Editing a minibinder against a PilZ domain-containing protein

The target was a PilZ domain-containing protein from Rhizobiaceae.

Target sequence: MSMIMHRAEARPGQTSATYKHFFLERPCRILVVGQHLKPKTKYNGLLRHISIGGAMIDFNPAVSLPQHFFVEIIGFPEEIGSTVVHRSGSELGVRFNMQLTPEFIRQLIRMDFAQNSIATR

Starting binder sequence: SEDDEFAKEVAAVDMDEMDPEDVFLIFLSLFRRVKRSLRRANLGLKFIDKFEKKVIDKFPKSERKEVKKMLKEARSDLEALKKEIEAEEAAQ

Predicted structure:
């Protein structure tokens, strides 16, 4: 099923933290768009938490990142426009520029379970 | 502790009032947090028992087979994890 991204306004005083967050351990890539004629640079990460509005990614703290990039979740074709919210150690928090649909979240969580054995994988 | 936080999240799930799909997704998310905790594995197994009793019949009939299959896999994984942990403790 194709994901349809849409924007929903957060109420004043509410942030992506008010959305339901789901735990997973899924490989992802951070896609940094290069300047003219340079290819996109891809970095590996591990998606640890996700909601319709944002995510937390385990990511190499030694790698410098721009404020804006795309996140690609392994198993899904979408390139999700994202903005850095914070970095601390290997913890990379992002906000999605457009909210994900509840249906995308449903598919992601179910697929993550189906493709992984117990948390030791 | 992580066990205490996990237990609080399990206890916060109202299987009688919540949408069955939300209960299911919460479980799948919690499943990723069991890790190597015997306590969390036991809480997960109890969650599955309650889900099968209270929630399955609320799903459309066309979806019940797949949901039951995923719960059976989760139960099998949690039981295998418990045996592994218990064997490690017995070997010490």
């Amino acid at each position: 099923m194709s994901m349809i991204m849409h924007r929903a306004e957060a109420r004043p005083g509410q942030t992506s933290a008010t959305y339901k967050h789901f735990f997973l351990e899924r490989p992802c890539r951070i896609l940094v768009v290069g300047q003219h004629l340079k290819p996109k640079t891809k970095y590996n990460g591990l998606l640890r938490h996700i909601s319709i509005g944002g995510a937390m990614i385990d990511f190499n703290p030694a790698v410098s990142l721009p404020q804006h990039f795309f996140v690609e979740i392994i198993g899904f074709p979408e390139e999700i426009g994202s903005t850095v919210v914070h970095r601390s150690g290997s913890e990379l928090g992002v906000r999605f520029n457009m909210q994900l649909t509840p249906e995308f979240i449903r598919q992601l969580i179910r697929m993550d379970f189906a493709q992984n054995s117990i948390a030791t994988r | 502790s992580e066990d205490d936080e996990f237990a609080k999240e399990v206890a916060a799930v109202d299987m009688d009032e919540m949408d069955p799909e939300d209960v299911f997704l919460i479980f799948l998310s919690l499943f990723r947090r069991v890790k190597r905790s015997l306590r969390r594995a036991n809480l997960g197994l109890k969650f599955i028992d309650k889900f099968e009793k209270k929630v399955i019949d609320k799903f459309p009939k066309s979806e019940r087979k797949e949901v039951k299959k995923m719960l059976k896999e989760a139960r099998s994984d949690l039981e295998a994890l418990k045996k592994e942990i218990e064997a490690e403790e017995a070997a010490q």

All structures and effects described here came from computation, and none was measured in the lab.

The first step changed Glu66 to Asp and Met70 to Phe, both in helix 4 of the binder, and the result was predicted to bind more weakly. Asp66 formed a salt bridge with the target's Arg110, which the glutamate had only grazed. Phe70 lay against target Arg110 and Phe113 as the methionine had, but the binder's Asp77 lost contact with target Ile118. A rigid ring may have fitted less well than flexible methionine, though the two edits could not be separated. The starting design remained the parent, the best design so far and the base for the next edit.

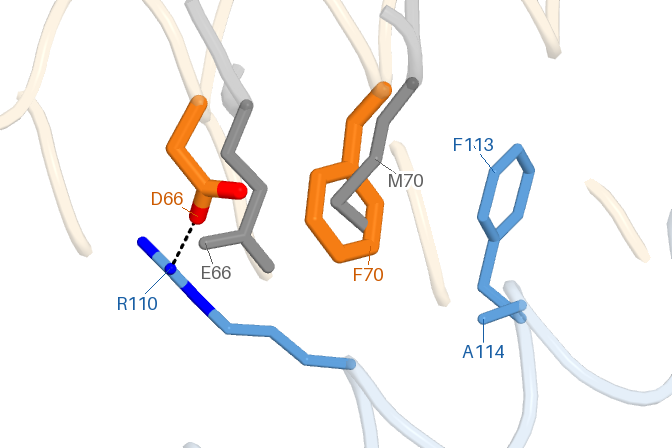
Met70 to Phe and Glu66 to Asp near target Arg110, Phe113 and Ala114, with old side chains gray, new ones orange and target residues blue. Each close-up shows one of several predicted models, with close polar atoms joined by dashes; the text follows the consensus of the predictions, so the two can differ.

Step 2 combined Glu21 to Ile in helix 2 with Leu78 to Ala in helix 4. Predicted affinity was much lower, and the binder could not be placed reliably on the target. In the parent, Glu21 had formed salt bridges with target Arg106 and Arg110, while Leu78 only brushed target Ile118. Removing an acid from beside those arginines seemed the likelier cause, although neither edit was tested alone. Both were discarded.

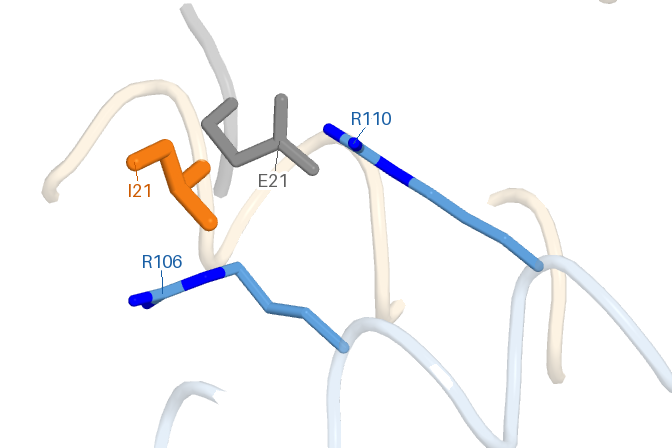
Glu21 to Ile, shown with target Arg106 and Arg110.

In step 3, Phe24 to Asp in helix 2 was predicted to destabilize the complex severely and was dropped. The ring had rested against the target's Arg110, and the variant gave no dependable binding geometry. An acid might look like a natural partner for arginine, but a short, charged side chain probably made a poor substitute for the nonpolar surface at this position.

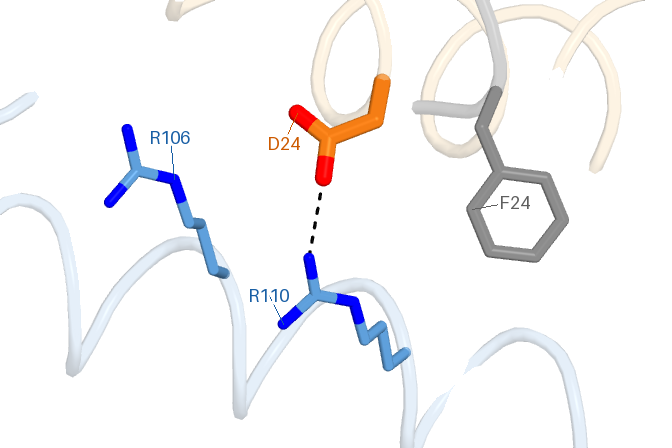
Phe24 to Asp, shown with target Arg106 and Arg110.

Step 4 made two edits in helix 2, Ile26 to Arg and Arg33 to Glu, and predicted affinity fell. Arg26 made fuller contact with target Lys20 and Phe22 than isoleucine had and hydrogen bonded to the backbone of target His21, but it brought a positive charge close to Lys20. Glu33 gave up the arginine's packing against target Phe23 and sat near the negative Glu25. The binder's Phe31 also came away from target Phe113 and Ile118. Repulsion at either site may have outweighed the new contacts, and the parent was kept.

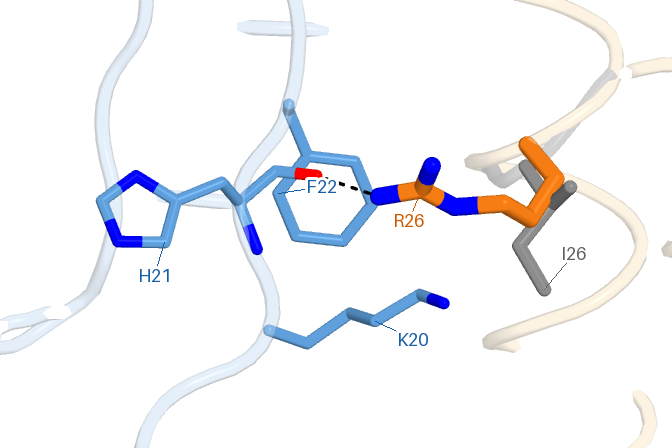
Ile26 to Arg beside target Lys20, His21 and Phe22.

Step 5 paired Asp57 to Ser in helix 3 with Asp77 to Gln in helix 4, giving a design predicted to bind more tightly. Position 57 had no consistent target contact before or after. Asp77 had touched target Ile118, whereas Gln77 lay against both Ser117 and Ile118 and hydrogen bonded to the Ile118 backbone. The longer, neutral amide plausibly suited this target loop better, although an indirect contribution from Ser57 could not be excluded. Both edits went into the new parent.

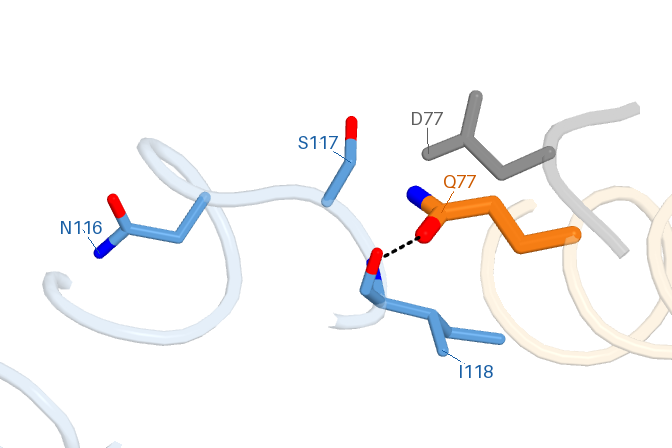
Asp77 to Gln beside target Asn116, Ser117 and Ile118.

Phe24 to Leu, in step 6, was predicted to be deleterious and was set aside. Leucine kept the position hydrophobic but scarcely reached the target's Arg110, against which the ring had packed. That lost contact may have mattered in this parent, though the penalty was smaller than with aspartate.

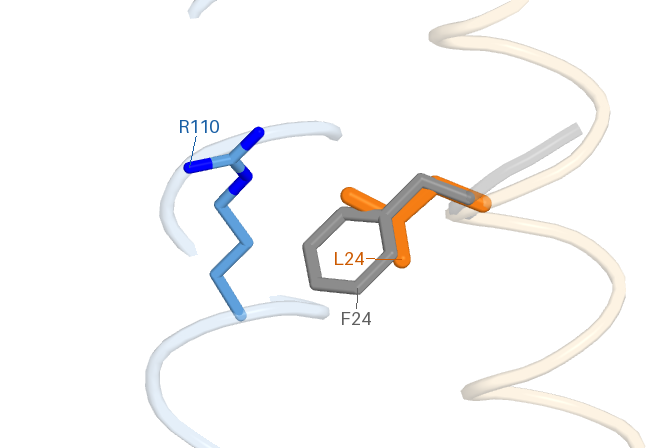
Phe24 to Leu next to target Arg110.

Step 7 changed Arg36 to Gly in a binder loop and was predicted to be neutral. The arginine had made only glancing contact with target Arg121, and glycine made no lasting contact, so the side chain apparently contributed little. The parent stayed as it was.

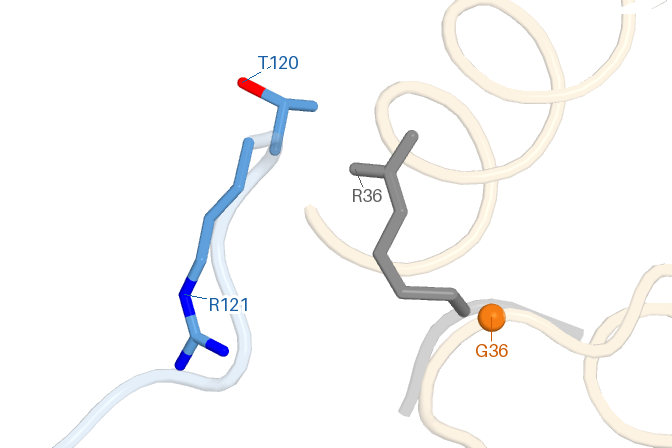
Arg36 to Gly, shown with target Thr120 and Arg121.

With Leu81 to Phe in helix 4, step 8 produced a design predicted to bind much more weakly. Leucine had sat against the target's Ile118, while phenylalanine found no stable partner. The binder's Phe31 also lost Ile118, and the salt bridge to target Glu25 passed from binder Lys35 to Arg36. The larger ring probably disturbed the packing around Ile118, and a new hydrogen bond from binder Gln77 to the target's Ser117 backbone did not compensate. Leu81 was retained.

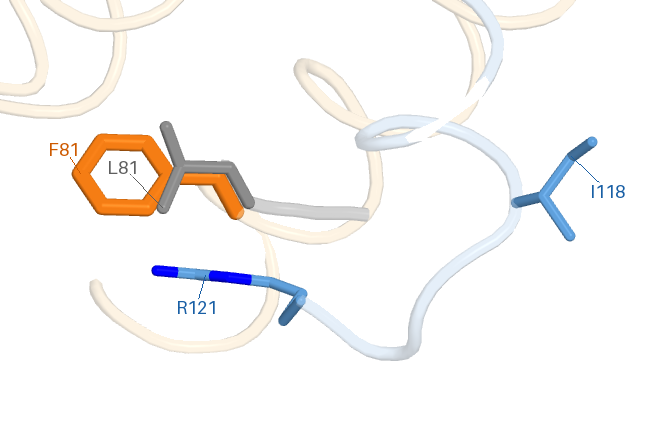
Leu81 to Phe, shown with target Ile118 and Arg121.

Step 9 introduced Arg32 to Glu in helix 2 and Arg36 to Leu in the following loop, and predicted affinity dropped sharply. Arg32 had formed a salt bridge with target Asp112 and leaned on Phe23 and Asn116. Of these, Glu32 kept only the Asn116 contact, and Leu36 did not engage the target. Since removing the Arg36 side chain had been neutral, the charge reversal near Asp112 was the more plausible cause. Neither edit was kept.

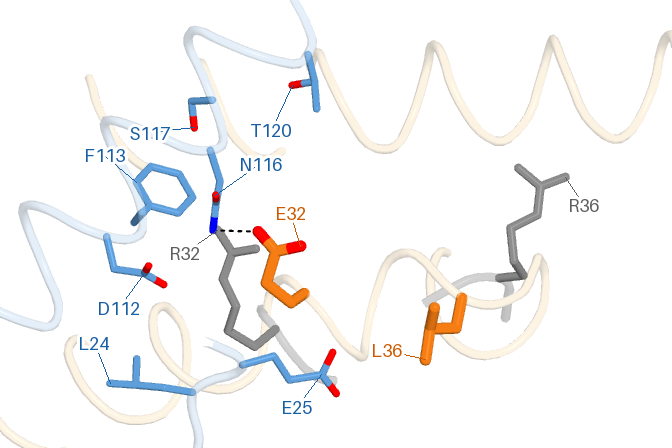
Arg32 to Glu and Arg36 to Leu among target residues including Glu25, Asp112 and Asn116.

In step 10, Arg32 to Lys together with Met70 to Glu was predicted to be strongly deleterious, leaving the parent unchanged. No trustworthy model of the complex emerged, so only the old contacts offered clues. Lysine preserved the charge facing target Asp112 but lacked arginine's broad hydrogen-bonding group, while glutamate put a charge where methionine had covered target Phe113 and Arg110. Either edit, or both, could have been responsible.

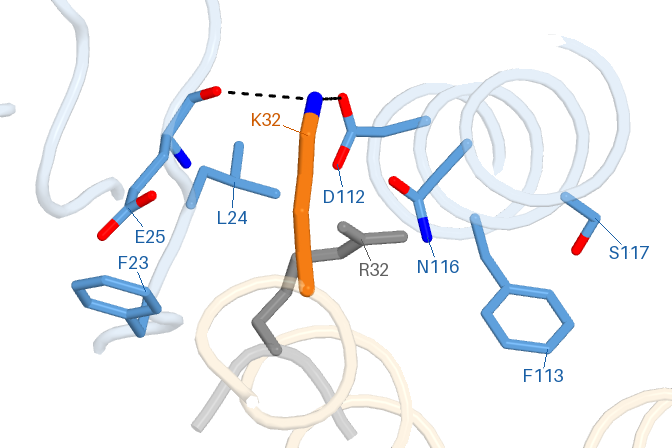
Arg32 to Lys among target residues including Phe23, Asp112 and Asn116.

Step 11 changed Phe31 to Gly in helix 2 and Phe59 to Leu in a loop, and the pair was predicted to destabilize the complex. Phe31 had spanned the target's Phe113 and Ile118, whereas glycine retained just a trace of contact with Ile118. Leu59 lost a marginal contact with target Arg110. Glycine both removes hydrophobic surface and tends to loosen helices, which could explain the result, though its effect was not isolated. The pair was rejected.

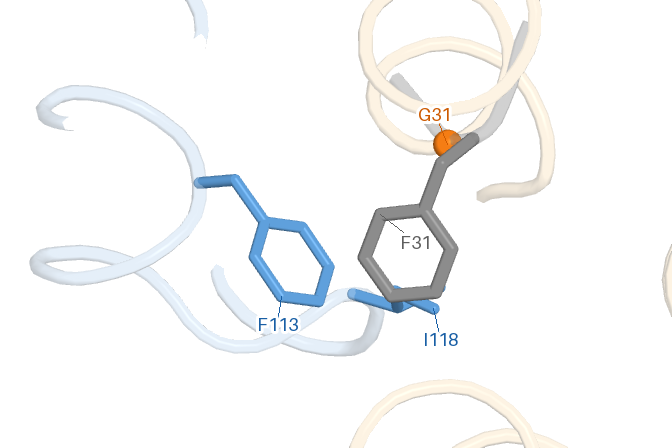
Phe31 to Gly beside target Phe113 and Ile118.

Step 12 was the single edit Ile26 to Asp, and predicted affinity was higher. In this parent the isoleucine lay against target Ile4, and aspartate exchanged that contact for a salt bridge with target Lys20. The binder's Arg32 also gained a hydrogen bond to the target's Asp112 backbone, although the salt bridges from binder Glu21 to target Arg106 and from binder Lys35 to target Glu25 disappeared. A preference for negative charge near Lys20 would fit both this result and the arginine variant of step 4. This design became the parent.

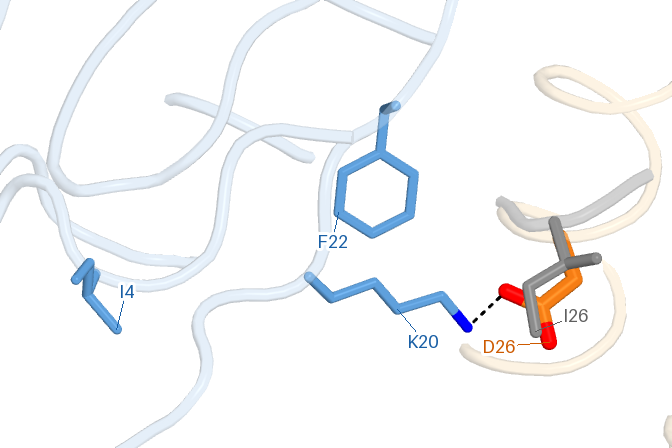
Ile26 to Asp near target Ile4, Lys20 and Phe22.

Step 13 applied Phe24 to Leu and Arg36 to Gly together, and the combination was predicted to stabilize the complex. As before, Leu24 hardly reached target Arg110, and Gly36 gave up a faint contact, this time with target Thr120. The gains appeared elsewhere: binder Gln77 hydrogen bonded to target Ser117, and binder Glu84 to both the side chain and backbone of Thr120. Separately, in an earlier parent, these edits had been predicted to be deleterious and neutral, and their own contacts did not explain the reversal. Perhaps the pair, or the presence of Asp26, let the binder settle differently. Both were carried forward.

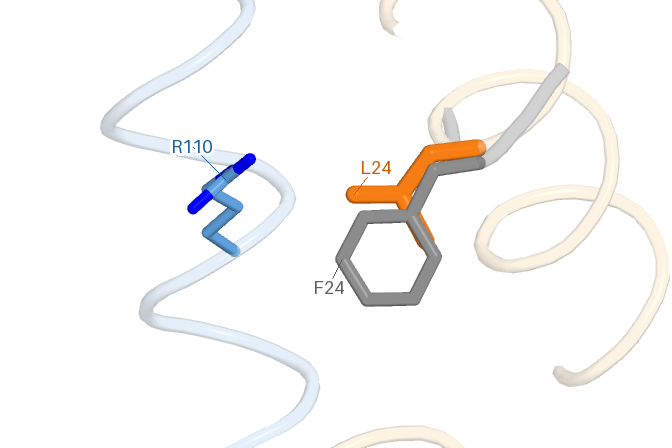
Phe24 to Leu, shown with target Arg110.

Leu25 to Trp in helix 2, tried in step 14, lowered predicted affinity greatly. Tryptophan kept leucine's contacts with target Phe22, Arg106 and Ile109 and added Arg110. However, the binder's Leu28 lost its contact with Arg110, and the salt bridge from binder Glu21 moved from Arg110 to Arg106. The bulky indole seemed to crowd its neighbors in a site that leucine already filled, and it was not adopted.

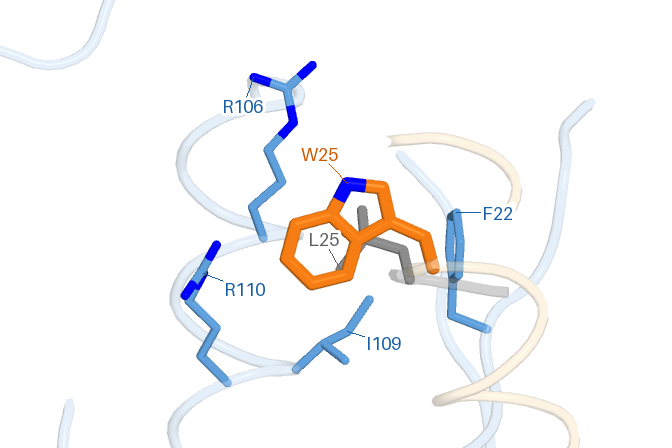
Leu25 to Trp among target Phe22, Arg106, Ile109 and Arg110.

Step 15 combined Ser29 to Trp in helix 2 with Gln77 to Ile. The variant was predicted to bind far more weakly, and its position on the target was uncertain. Ser29 had nestled against target Phe22 and hydrogen bonded to the Phe23 backbone, while Gln77 had bonded to target Ser117 and the Ile118 backbone. Tryptophan may have been too large for the first site, and an isoleucine side chain could not supply hydrogen bonds at the second. The parent stood.

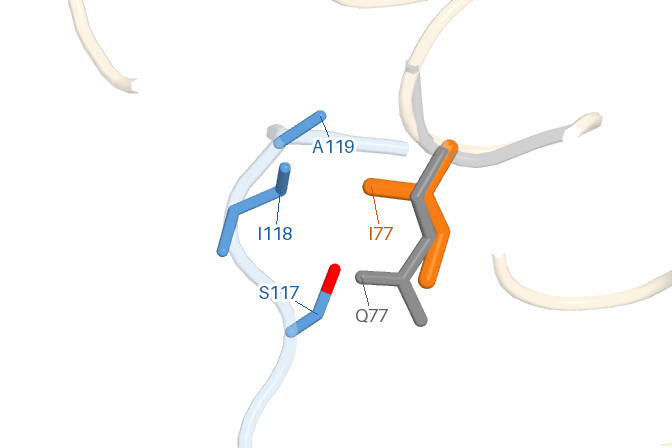
Gln77 to Ile, laid onto the parent's pose, with target Ser117, Ile118 and Ala119.

In step 16, Gln77 to Asn left predicted affinity about the same. The shorter amide still touched target Ile118 and hydrogen bonded to Ser117, with its backbone bond shifting from Ile118 to Ser117. Binder Phe31 picked up contacts with target Ser117 and Ala119, while binder Glu84 lost its bonds to Thr120. These changes apparently balanced, and glutamine was retained.

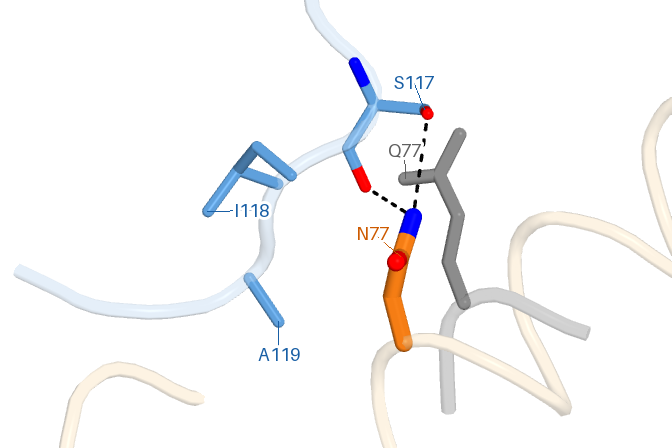
Gln77 to Asn beside target Ser117, Ile118 and Ala119.

Step 17 changed Glu66 to Leu and Leu81 to Pro in helix 4, which was predicted to destabilize the complex greatly. Leu66 could not maintain the parent's salt bridge with target Arg110, and Pro81 lost light contacts with target Ile118 and Ala119. Nearby, binder Gln77 stopped packing against Ile118, and binder Glu84 lost its bond to the target's Thr120 backbone. Proline may have distorted the helix, but the missing salt bridge could also have contributed. Both edits were discarded.

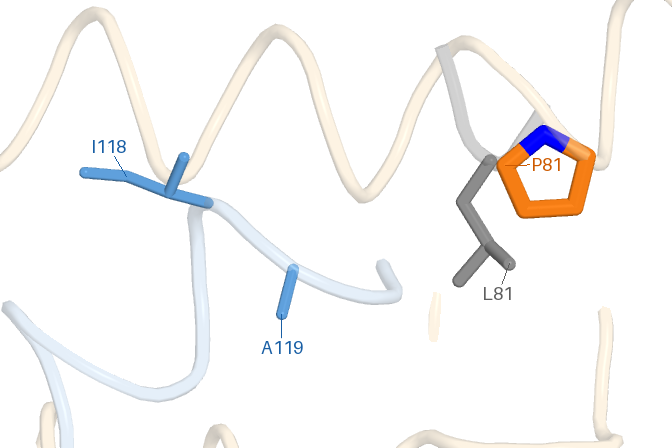
Leu81 to Pro near target Ile118 and Ala119.

The best design overall came from step 13 and carried Phe24 to Leu, Ile26 to Asp, Arg36 to Gly, Asp57 to Ser and Asp77 to Gln. It was predicted to bind much more tightly than the starting design, with a confidently modelled interface.

Final binder sequence: SEDDEFAKEVAAVDMDEMDPEDVLLDFLSLFRRVKGSLRRANLGLKFIDKFEKKVISKFPKSERKEVKKMLKEARSQLEALKKEIEAEEAAQ

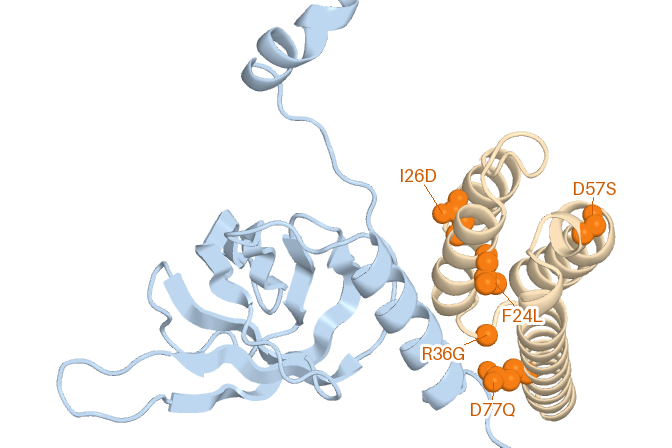
The whole final complex, with the target pale blue, the binder pale orange and side chains that differ from the start as orange spheres.

Taken together, the predictions favored a hydrophobic center built from binder helices 2 and 4. Leu25, Leu28, Phe31, Met70 and Ala74 covered the target's Phe22, Ile109, Arg110, Phe113 and Ile118, with the binder's small Ser29 reaching the target's Phe23 backbone. Around that center they favored complementary charges: acids at binder positions 21 and 66 for target Arg110, an acid at 26 for target Lys20, and arginine at 32 for target Asp112. The target loop from Ser117 to Thr120 suited hydrogen-bonding partners, with either glutamine or asparagine serving at binder position 77 and Glu84 contributing in the best design. Binder position 24 did best with a hydrophobic residue whose preferred size depended on context, while 36 needed no side chain.

The predictions argued against larger aromatics at binder positions 25 and 81 and against aspartate at 24. With less certainty, because those edits came in pairs, they also disfavored placing like charges together, removing the acid at 21, adding bulk at 29, replacing Met70, and putting glycine or proline into the contacting helices.